Interviewer: The target is a SipL SPOCS domain-containing protein from Bacillota: MVEKGILTGFSFRESFITPLFIINTPVLLAEMNLRIDDAEDRVWLNGMVNWAVVAPEAAGTVDLLFEILRENTLIYSIAQSASYYPGGVLLLNAQLQHVDDNPLAGGGVIPAPVRYQLRVTPLSVPSGVQVATVSQTFVASELKATEL

The starting binder is a nanobody, numbered sequentially along its chain: QVQLVESGGGLVQAGGSLRLSCAVSGRTSDLVTYGWFRQAPGKEREFVAGIFTLIGYTYVADSAKGRFTISRDNAKNSVYLQMDSLKPEDTALYYCAAAQGRELFRLYDPSSYDYWGQGTQVTVSS

This is the structural model for those sequences.
Amino acid sequence: MVEKGILTGFSFRESFITPLFIINTPVLLAEMNLRIDDAEDRVWLNGMVNWAVVAPEAAGTVDLLFEILRENTLIYSIAQSASYYPGGVLLLNAQLQHVDDNPLAGGGVIPAPVRYQLRVTPLSVPSGVQVATVSQTFVASELKATEL
Amino acid sequence: QVQLVESGGGLVQAGGSLRLSCAVSGRTSDLVTYGWFRQAPGKEREFVAGIFTLIGYTYVADSAKGRFTISRDNAKNSVYLQMDSLKPEDTALYYCAAAQGRELFRLYDPSSYDYWGQGTQVTVSS
């Protein structure tokens, strides 16, 4: 049997204007709601974060965790590290792709708004370096599988 | 193509001030870093100040820290170096430089910059 994925919901956020500085606490990068109208639907999540490290005087390593949350529950993450040296300016890209196959967590009254968040958590950001986002995109697509 | 044209140099007495301007023209949307460098006779070209525009970061070399300020006017497509408390050792030809975004960039290294102006002379008398 061949199945067809039908897009039944779509939500997105983009930011290109204001950098978000990452120091020692988690930073919310994007947040959106997606209305789920069928408990059997899946949500395809895509995140992209352009980020930068500027290190005028020191060498070291920055470690970040990029996270996708559903209703405050971590459902996906990737770690990314950048090694820097004096005078370094680094431009980096993190891409996250995840399929949430249980967007209602086994319950809830439909149609239900489901909140998705893209967040970054500093695992290590040494002193004397600046770390910030440059831009980010976060997309949630509700997909229903049907037979052709 | 990108072009950089410096202006604002000249003769000034020690303790005085000058403001250098760098007019940037052409395809500028990909430029993310601007720097000021200087070269005195018989010396190597040295970094003075830089700006990384994507996060608004500025840095001034130790020799000029507290005296020089780099800034950018996005509307005028211009980069500035405000030089205060000038000393005779600041006498040099001052260059504006610019670079496109890339994964790795060395702020202090002239070879990291893609475009250069012709320079403007600053002369500080005792």

Where do they meet?

Designer: On a largely hydrophobic patch of strands and loops. The binder's CDR2 loop, through Phe52, Leu54, Ile55 and Tyr57, covers a surface including target Phe21, Val54, Pro56, Leu91 and Val134. In CDR3, Glu103, Phe105 and Leu107 form backbone hydrogen bonds with target Leu91, Val89 and Gly87, respectively. Target Glu57 hydrogen-bonds to binder Tyr59 and forms a salt bridge with framework Lys65. All structures and binding effects here are computed, not measured.

Interviewer: Do the binder mutations Phe52Thr and Leu107Tyr improve or worsen binding?

Designer: They worsen predicted binding greatly, leaving no reliable pose. Phe52 rests against target Ala52, Val54, Val89 and Leu91, which small, polar threonine probably cannot cover. Tyrosine beside target Gly87 may also contribute.

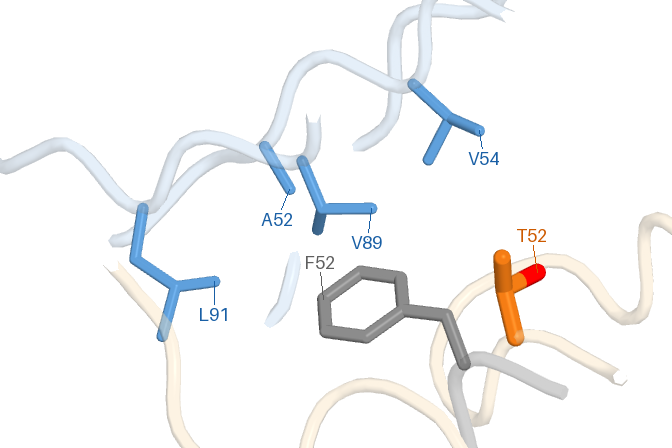
Phe52Thr is shown with the old side chain gray, the new one orange, and target Ala52, Val54, Val89 and Leu91 blue. These views use one predicted model apiece and draw its polar contacts as dashes; some don't hold up in repeat predictions, and the text doesn't count them.

Interviewer: Do Glu103Gly, Arg106Phe, Leu107Pro and Tyr113Trp tend to improve or spoil binding?

Designer: They are predicted to spoil it badly, and the candidate's placement is uncertain. Proline lacks an amide hydrogen and glycine adds flexibility, so either could disturb the backbone pairing with target Gly87 and Leu91.

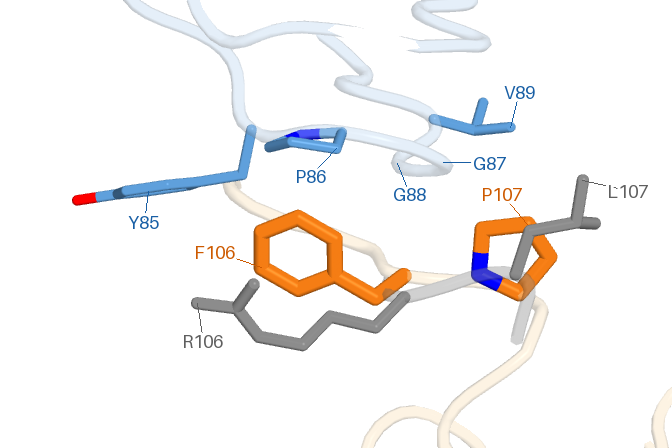
Leu107Pro and Arg106Phe appear beside target Tyr85 through Val89.

Interviewer: Will the target be bound less tightly after Tyr57Phe and Leu107Met?

Designer: No, more tightly, by prediction, so this becomes the parent. Phe57 keeps tyrosine's contacts with target Val54, Pro56 and Gln130. Met107 retains the backbone bond to target Gly87 and also reaches Pro56. Either the less polar ring or the longer reach could help.

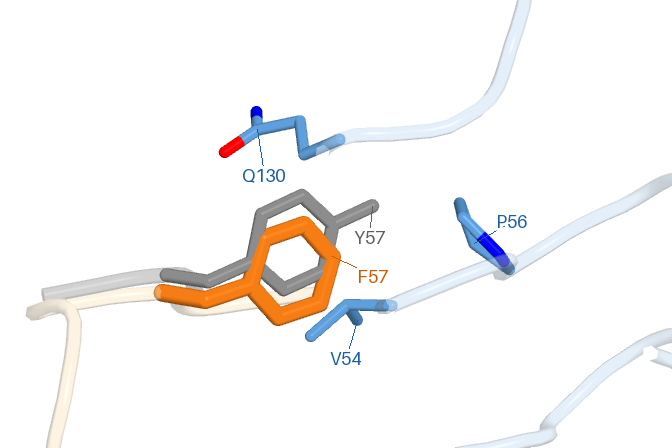
Tyr57Phe appears with target Val54, Pro56 and Gln130.

Interviewer: Do Ile55Ala and Tyr59Arg weaken or strengthen the grip?

Designer: They sharply weaken the modelled grip, and no convincing complex emerges. Alanine probably cannot replace Ile55 against target Pro19, Phe21, Val54 and Ala132. Arginine could complement target Glu57, but it replaces a tyrosine already hydrogen-bonded there.

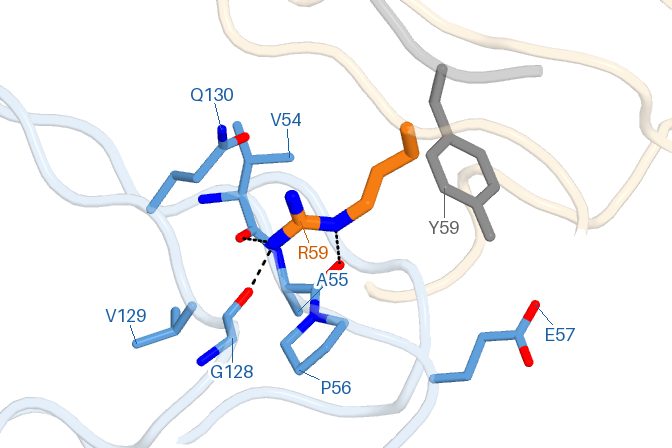
Tyr59Arg is drawn near target Val54, Pro56, Glu57 and Gln130.

Interviewer: What is your estimate for Leu54Glu, Gly101Leu, Arg102Asn and Tyr108His?

Designer: Much weaker binding, by this estimate, with no dependable pose. Leu54 lies against target Leu91 and Val134, where a charge is probably costly. Tyr108's packing on target Pro56 is also at stake.

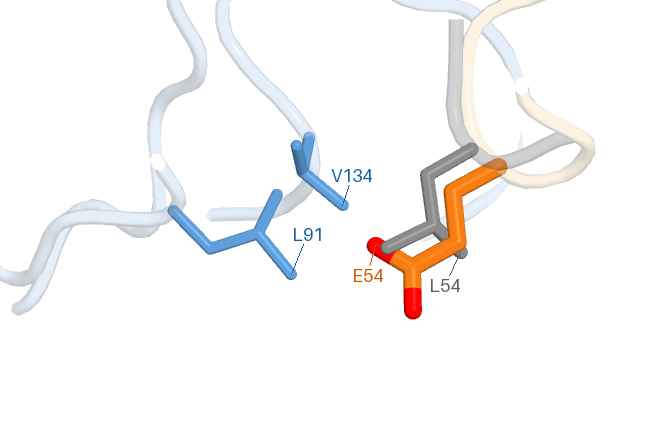
Leu54Glu appears with target Leu91 and Val134.

Interviewer: Suppose Glu103Ser and Met107Lys were present. Would this be a poorer binder?

Designer: Yes, a far poorer one in the prediction, with its position unresolved. Both original residues bond to the target's backbone. Lysine puts a charge where methionine meets target Pro56, a plausible but unisolated cause.

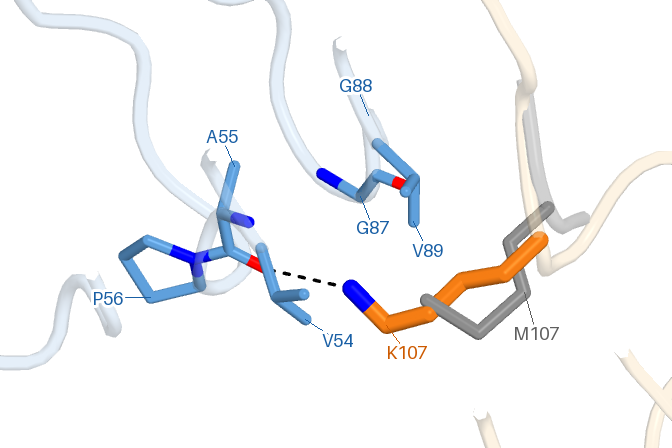
Met107Lys is shown among target Val54, Pro56, Gly87 and Val89.

Interviewer: Do Tyr59His and Phe105Lys improve or worsen binding?

Designer: They worsen computed binding severely, with no trustworthy arrangement. Histidine may miss Tyr59's hydrogen bond to target Glu57, and lysine seems a poor substitute for a ring against target Val89.

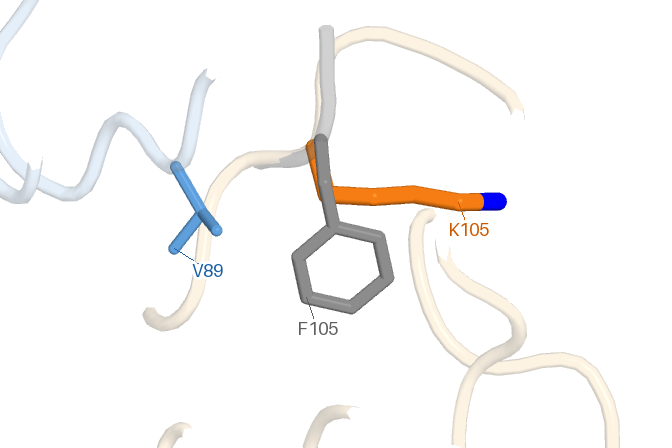
Phe105Lys appears beside target Val89.

Interviewer: Would Arg102Glu, Glu103Val, Arg106Phe and Met107Thr improve or spoil binding?

Designer: They are expected to spoil it badly, and the candidate finds no clear pose. Both arginines only graze the target, whereas Glu103 and Met107 pair with its backbone. Changing those two might unsettle the loop, though the cause remains open.

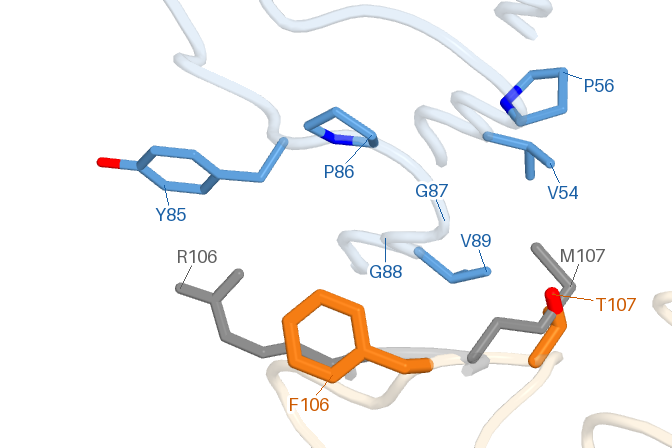
Met107Thr and Arg106Phe are drawn with target Pro56, Tyr85, Gly87 and Val89.

Interviewer: Is the target held less tightly after Arg106Lys and Tyr108Arg?

Designer: Yes, less tightly, as modelled. Position 106 stays in marginal contact. Arg108 keeps the hydrogen bond to target Pro56's backbone but loses tyrosine's packing on Pro56 and Gly87. Binder Met107 also loses its packing on that glycine, so a looser fit may explain the decline.

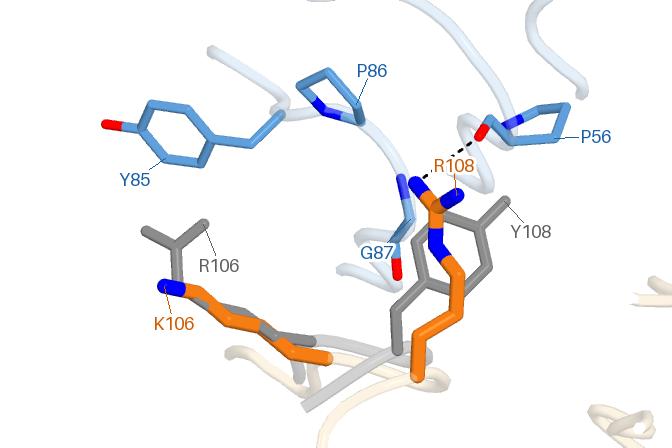
Tyr108Arg and Arg106Lys appear with target Pro56, Tyr85, Pro86 and Gly87.

Interviewer: Do Gly101Ala and Leu104Tyr weaken or strengthen the grip?

Designer: They strengthen the predicted grip, and both carry forward. Position 101 still only brushes target Leu91, and Tyr104 rests on target Leu90 as leucine does. The contacts offer no explanation, though alanine might stiffen the loop or tyrosine cover more surface.

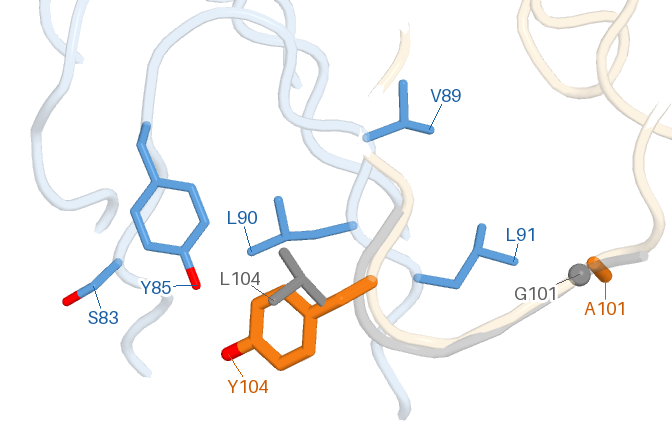
Leu104Tyr and Gly101Ala are shown near target Tyr85, Leu90 and Leu91.

Interviewer: Would you estimate that Arg102Asp, Glu103Val, Phe105Arg and Asp114Ala strengthen, weaken or preserve binding?

Designer: They weaken it greatly, by this estimate, leaving no credible pose. Arginine replaces the ring on target Val89 with a charge. That echoes the Phe105Lys candidate, though neither mutation appears alone.

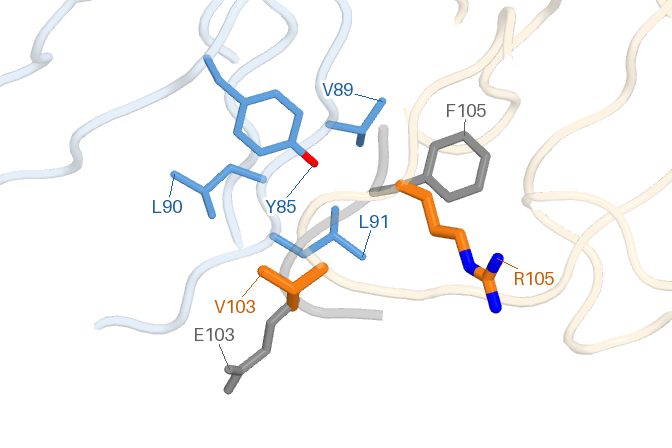
Phe105Arg and Glu103Val appear with target Tyr85, Val89, Leu90 and Leu91.

Interviewer: With Phe52Val, Tyr104Leu, Arg106Val and Met107His, would the binder be poorer?

Designer: Yes, it is predicted to be poorer. Val52 only skims the patch that phenylalanine covers, the binder shifts, and its Leu54 leaves target Leu91 and Val134. New contacts, including a hydrogen bond from His107 to target Ala55's backbone, apparently do not compensate.

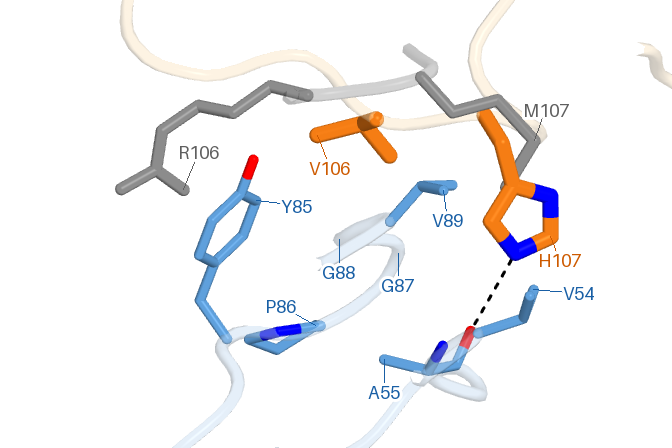
Met107His and Arg106Val are drawn with target Val54, Ala55, Tyr85, Gly87 and Val89.

Interviewer: Do Phe105Tyr and Tyr108Leu improve or worsen binding?

Designer: They worsen predicted binding greatly. Tyr105 preserves the contacts with target Val89, but Leu108 gives up the hydrogen bond and packing at target Pro56 and scarcely reaches Gly87. Binder Arg106 also stops packing on target Tyr85, suggesting this stretch loses its anchoring.

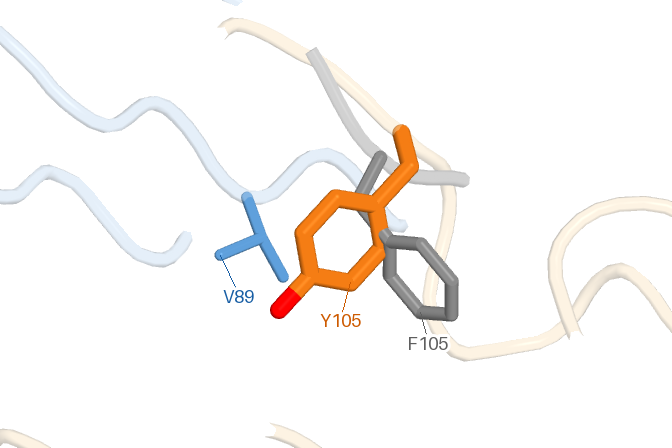
Phe105Tyr is shown beside target Val89.

Interviewer: Do Ala99Ile, Phe105Tyr, Arg106Asn and Tyr108Leu tend to improve or spoil binding?

Designer: They improve computed binding, and this candidate becomes the parent. It differs from the previous candidate only by Ala99Ile and Arg106Asn, so one or both reverse the outcome. Asn106 trades arginine's contact with target Tyr85 for a hydrogen bond to Pro86's backbone and packing on Gly87, where binder Leu108 now settles too. A short amide may suit that loop, although Ile99, without steady target contact, could help indirectly.

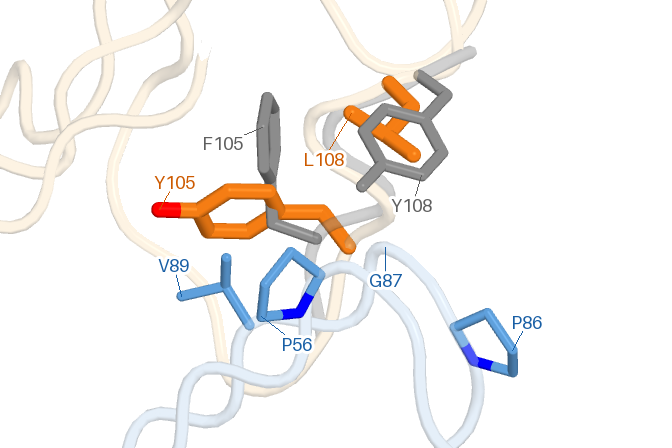
Phe105Tyr and Tyr108Leu appear with target Pro56, Pro86, Gly87 and Val89.

Interviewer: Will the target be bound less tightly after Phe52Arg and Tyr105Val?

Designer: Yes, far less tightly, by prediction, with no settled pose. Both rings on target Val89 disappear, and arginine's charge probably suits Phe52's hydrophobic surroundings poorly.

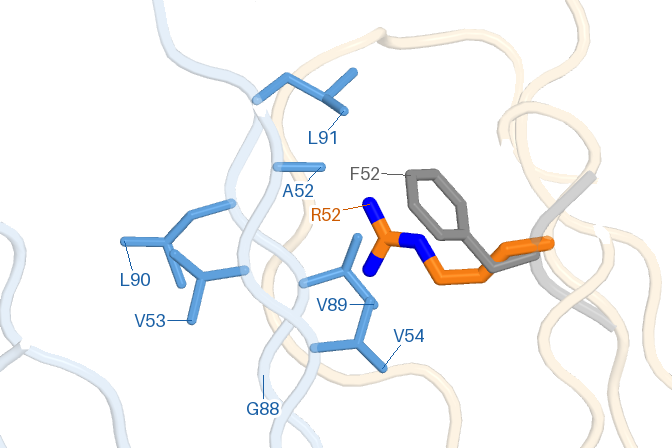
Phe52Arg, overlaid on the parent's pose, is shown with target Ala52, Val54, Val89 and Leu91.

Interviewer: Do Tyr105Met and Leu108Asn weaken or strengthen the grip?

Designer: Neither; the modelled grip is essentially unchanged, so the parent stays. Met105 keeps the contacts with target Val89 and adds others with Tyr85 and Leu91. Asn108 stays against target Gly87 and hydrogen-bonds to Pro56's backbone. A ring at binder position 105 therefore seems dispensable here.

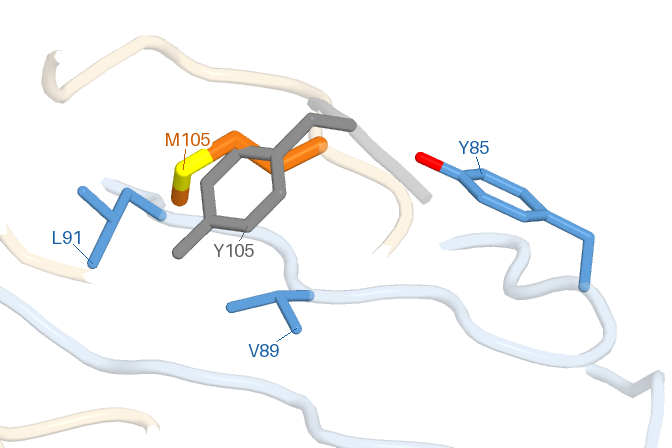
Tyr105Met appears with target Tyr85, Val89 and Leu91.

Interviewer: What is your best estimate for Phe57Tyr, Gln100Gly, Asn106Arg and Met107Ile?

Designer: Much weaker binding is expected. Tyr57 keeps phenylalanine's contacts, and position 100 still has no steady ones. However, Arg106 loses the bond to target Pro86, Ile107 packs on target Gly87 instead of Val89, and binder Tyr59 loses its bond to target Glu57. Those changes may add up.

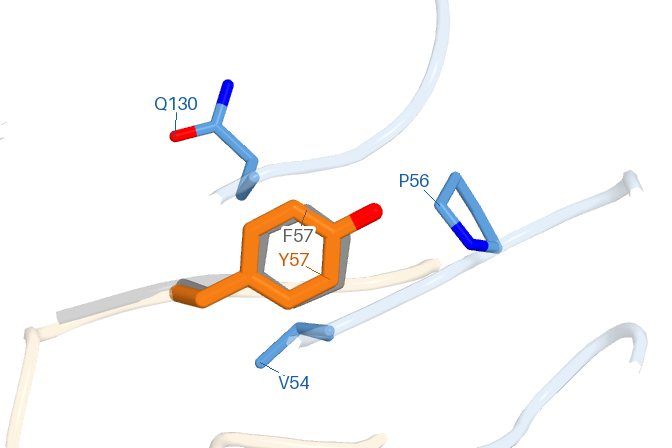
Phe57Tyr is drawn with target Val54, Pro56 and Gln130.

Interviewer: Suppose Leu54Phe and Arg102Glu were present. Would the binder be poorer?

Designer: Yes, far poorer, as computed. Phe54 keeps target Val134 and gains Leu91, which binder position 102 still only grazes. These contacts do not explain the drop; either bulk or charge reversal could matter.

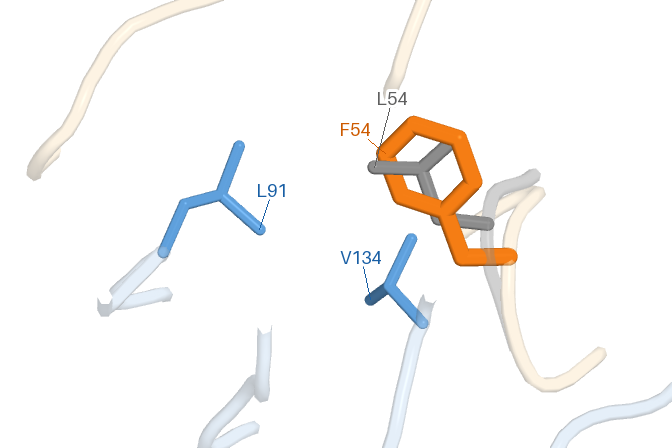
Leu54Phe appears beside target Leu91 and Val134.

Interviewer: Which design comes out best overall?

Designer: The one carrying Tyr57Phe, Ala99Ile, Gly101Ala, Leu104Tyr, Phe105Tyr, Arg106Asn, Leu107Met and Tyr108Leu. Its interface is confidently modelled, and its predicted binding is far better than the starting binder's. Its sequence is: QVQLVESGGGLVQAGGSLRLSCAVSGRTSDLVTYGWFRQAPGKEREFVAGIFTLIGFTYVADSAKGRFTISRDNAKNSVYLQMDSLKPEDTALYYCAAIQAREYYNMLDPSSYDYWGQGTQVTVSS

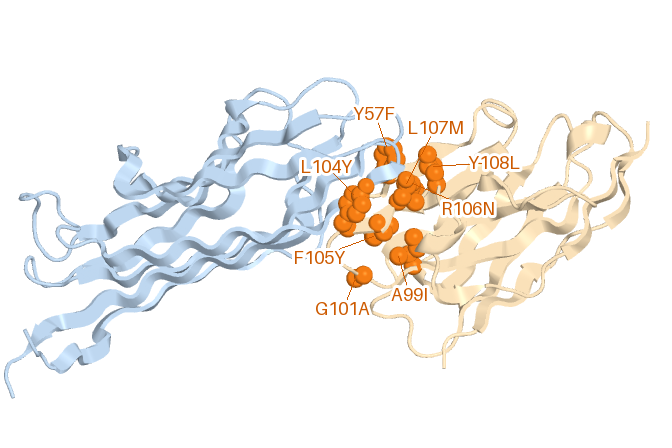
The whole complex shows the target pale blue and the binder pale orange, with mutated side chains as orange spheres.

Interviewer: What does this target want from a binder?

Designer: The predictions favor a hydrophobic CDR2, with Phe52, Leu54, Ile55 and Phe57 covering the target's strands, while binder Tyr59 and Lys65 engage target Glu57. They also favor a CDR3 whose backbone at 103, 105 and 107 pairs with target Leu91, Val89 and Gly87.

Along that binder loop, the preferred combination has tyrosine at 104, a ring or methionine at 105, asparagine at 106 and methionine at 107. Position 108 depends on context: leucine fares well only alongside Ile99 and Asn106.

The predictions disfavor candidates that shrink binder residues 52 or 55, put proline at 107, or introduce charge at 52, 54, 105, 107 or 108. Because every candidate combines mutations, these preferences for individual positions remain inferences.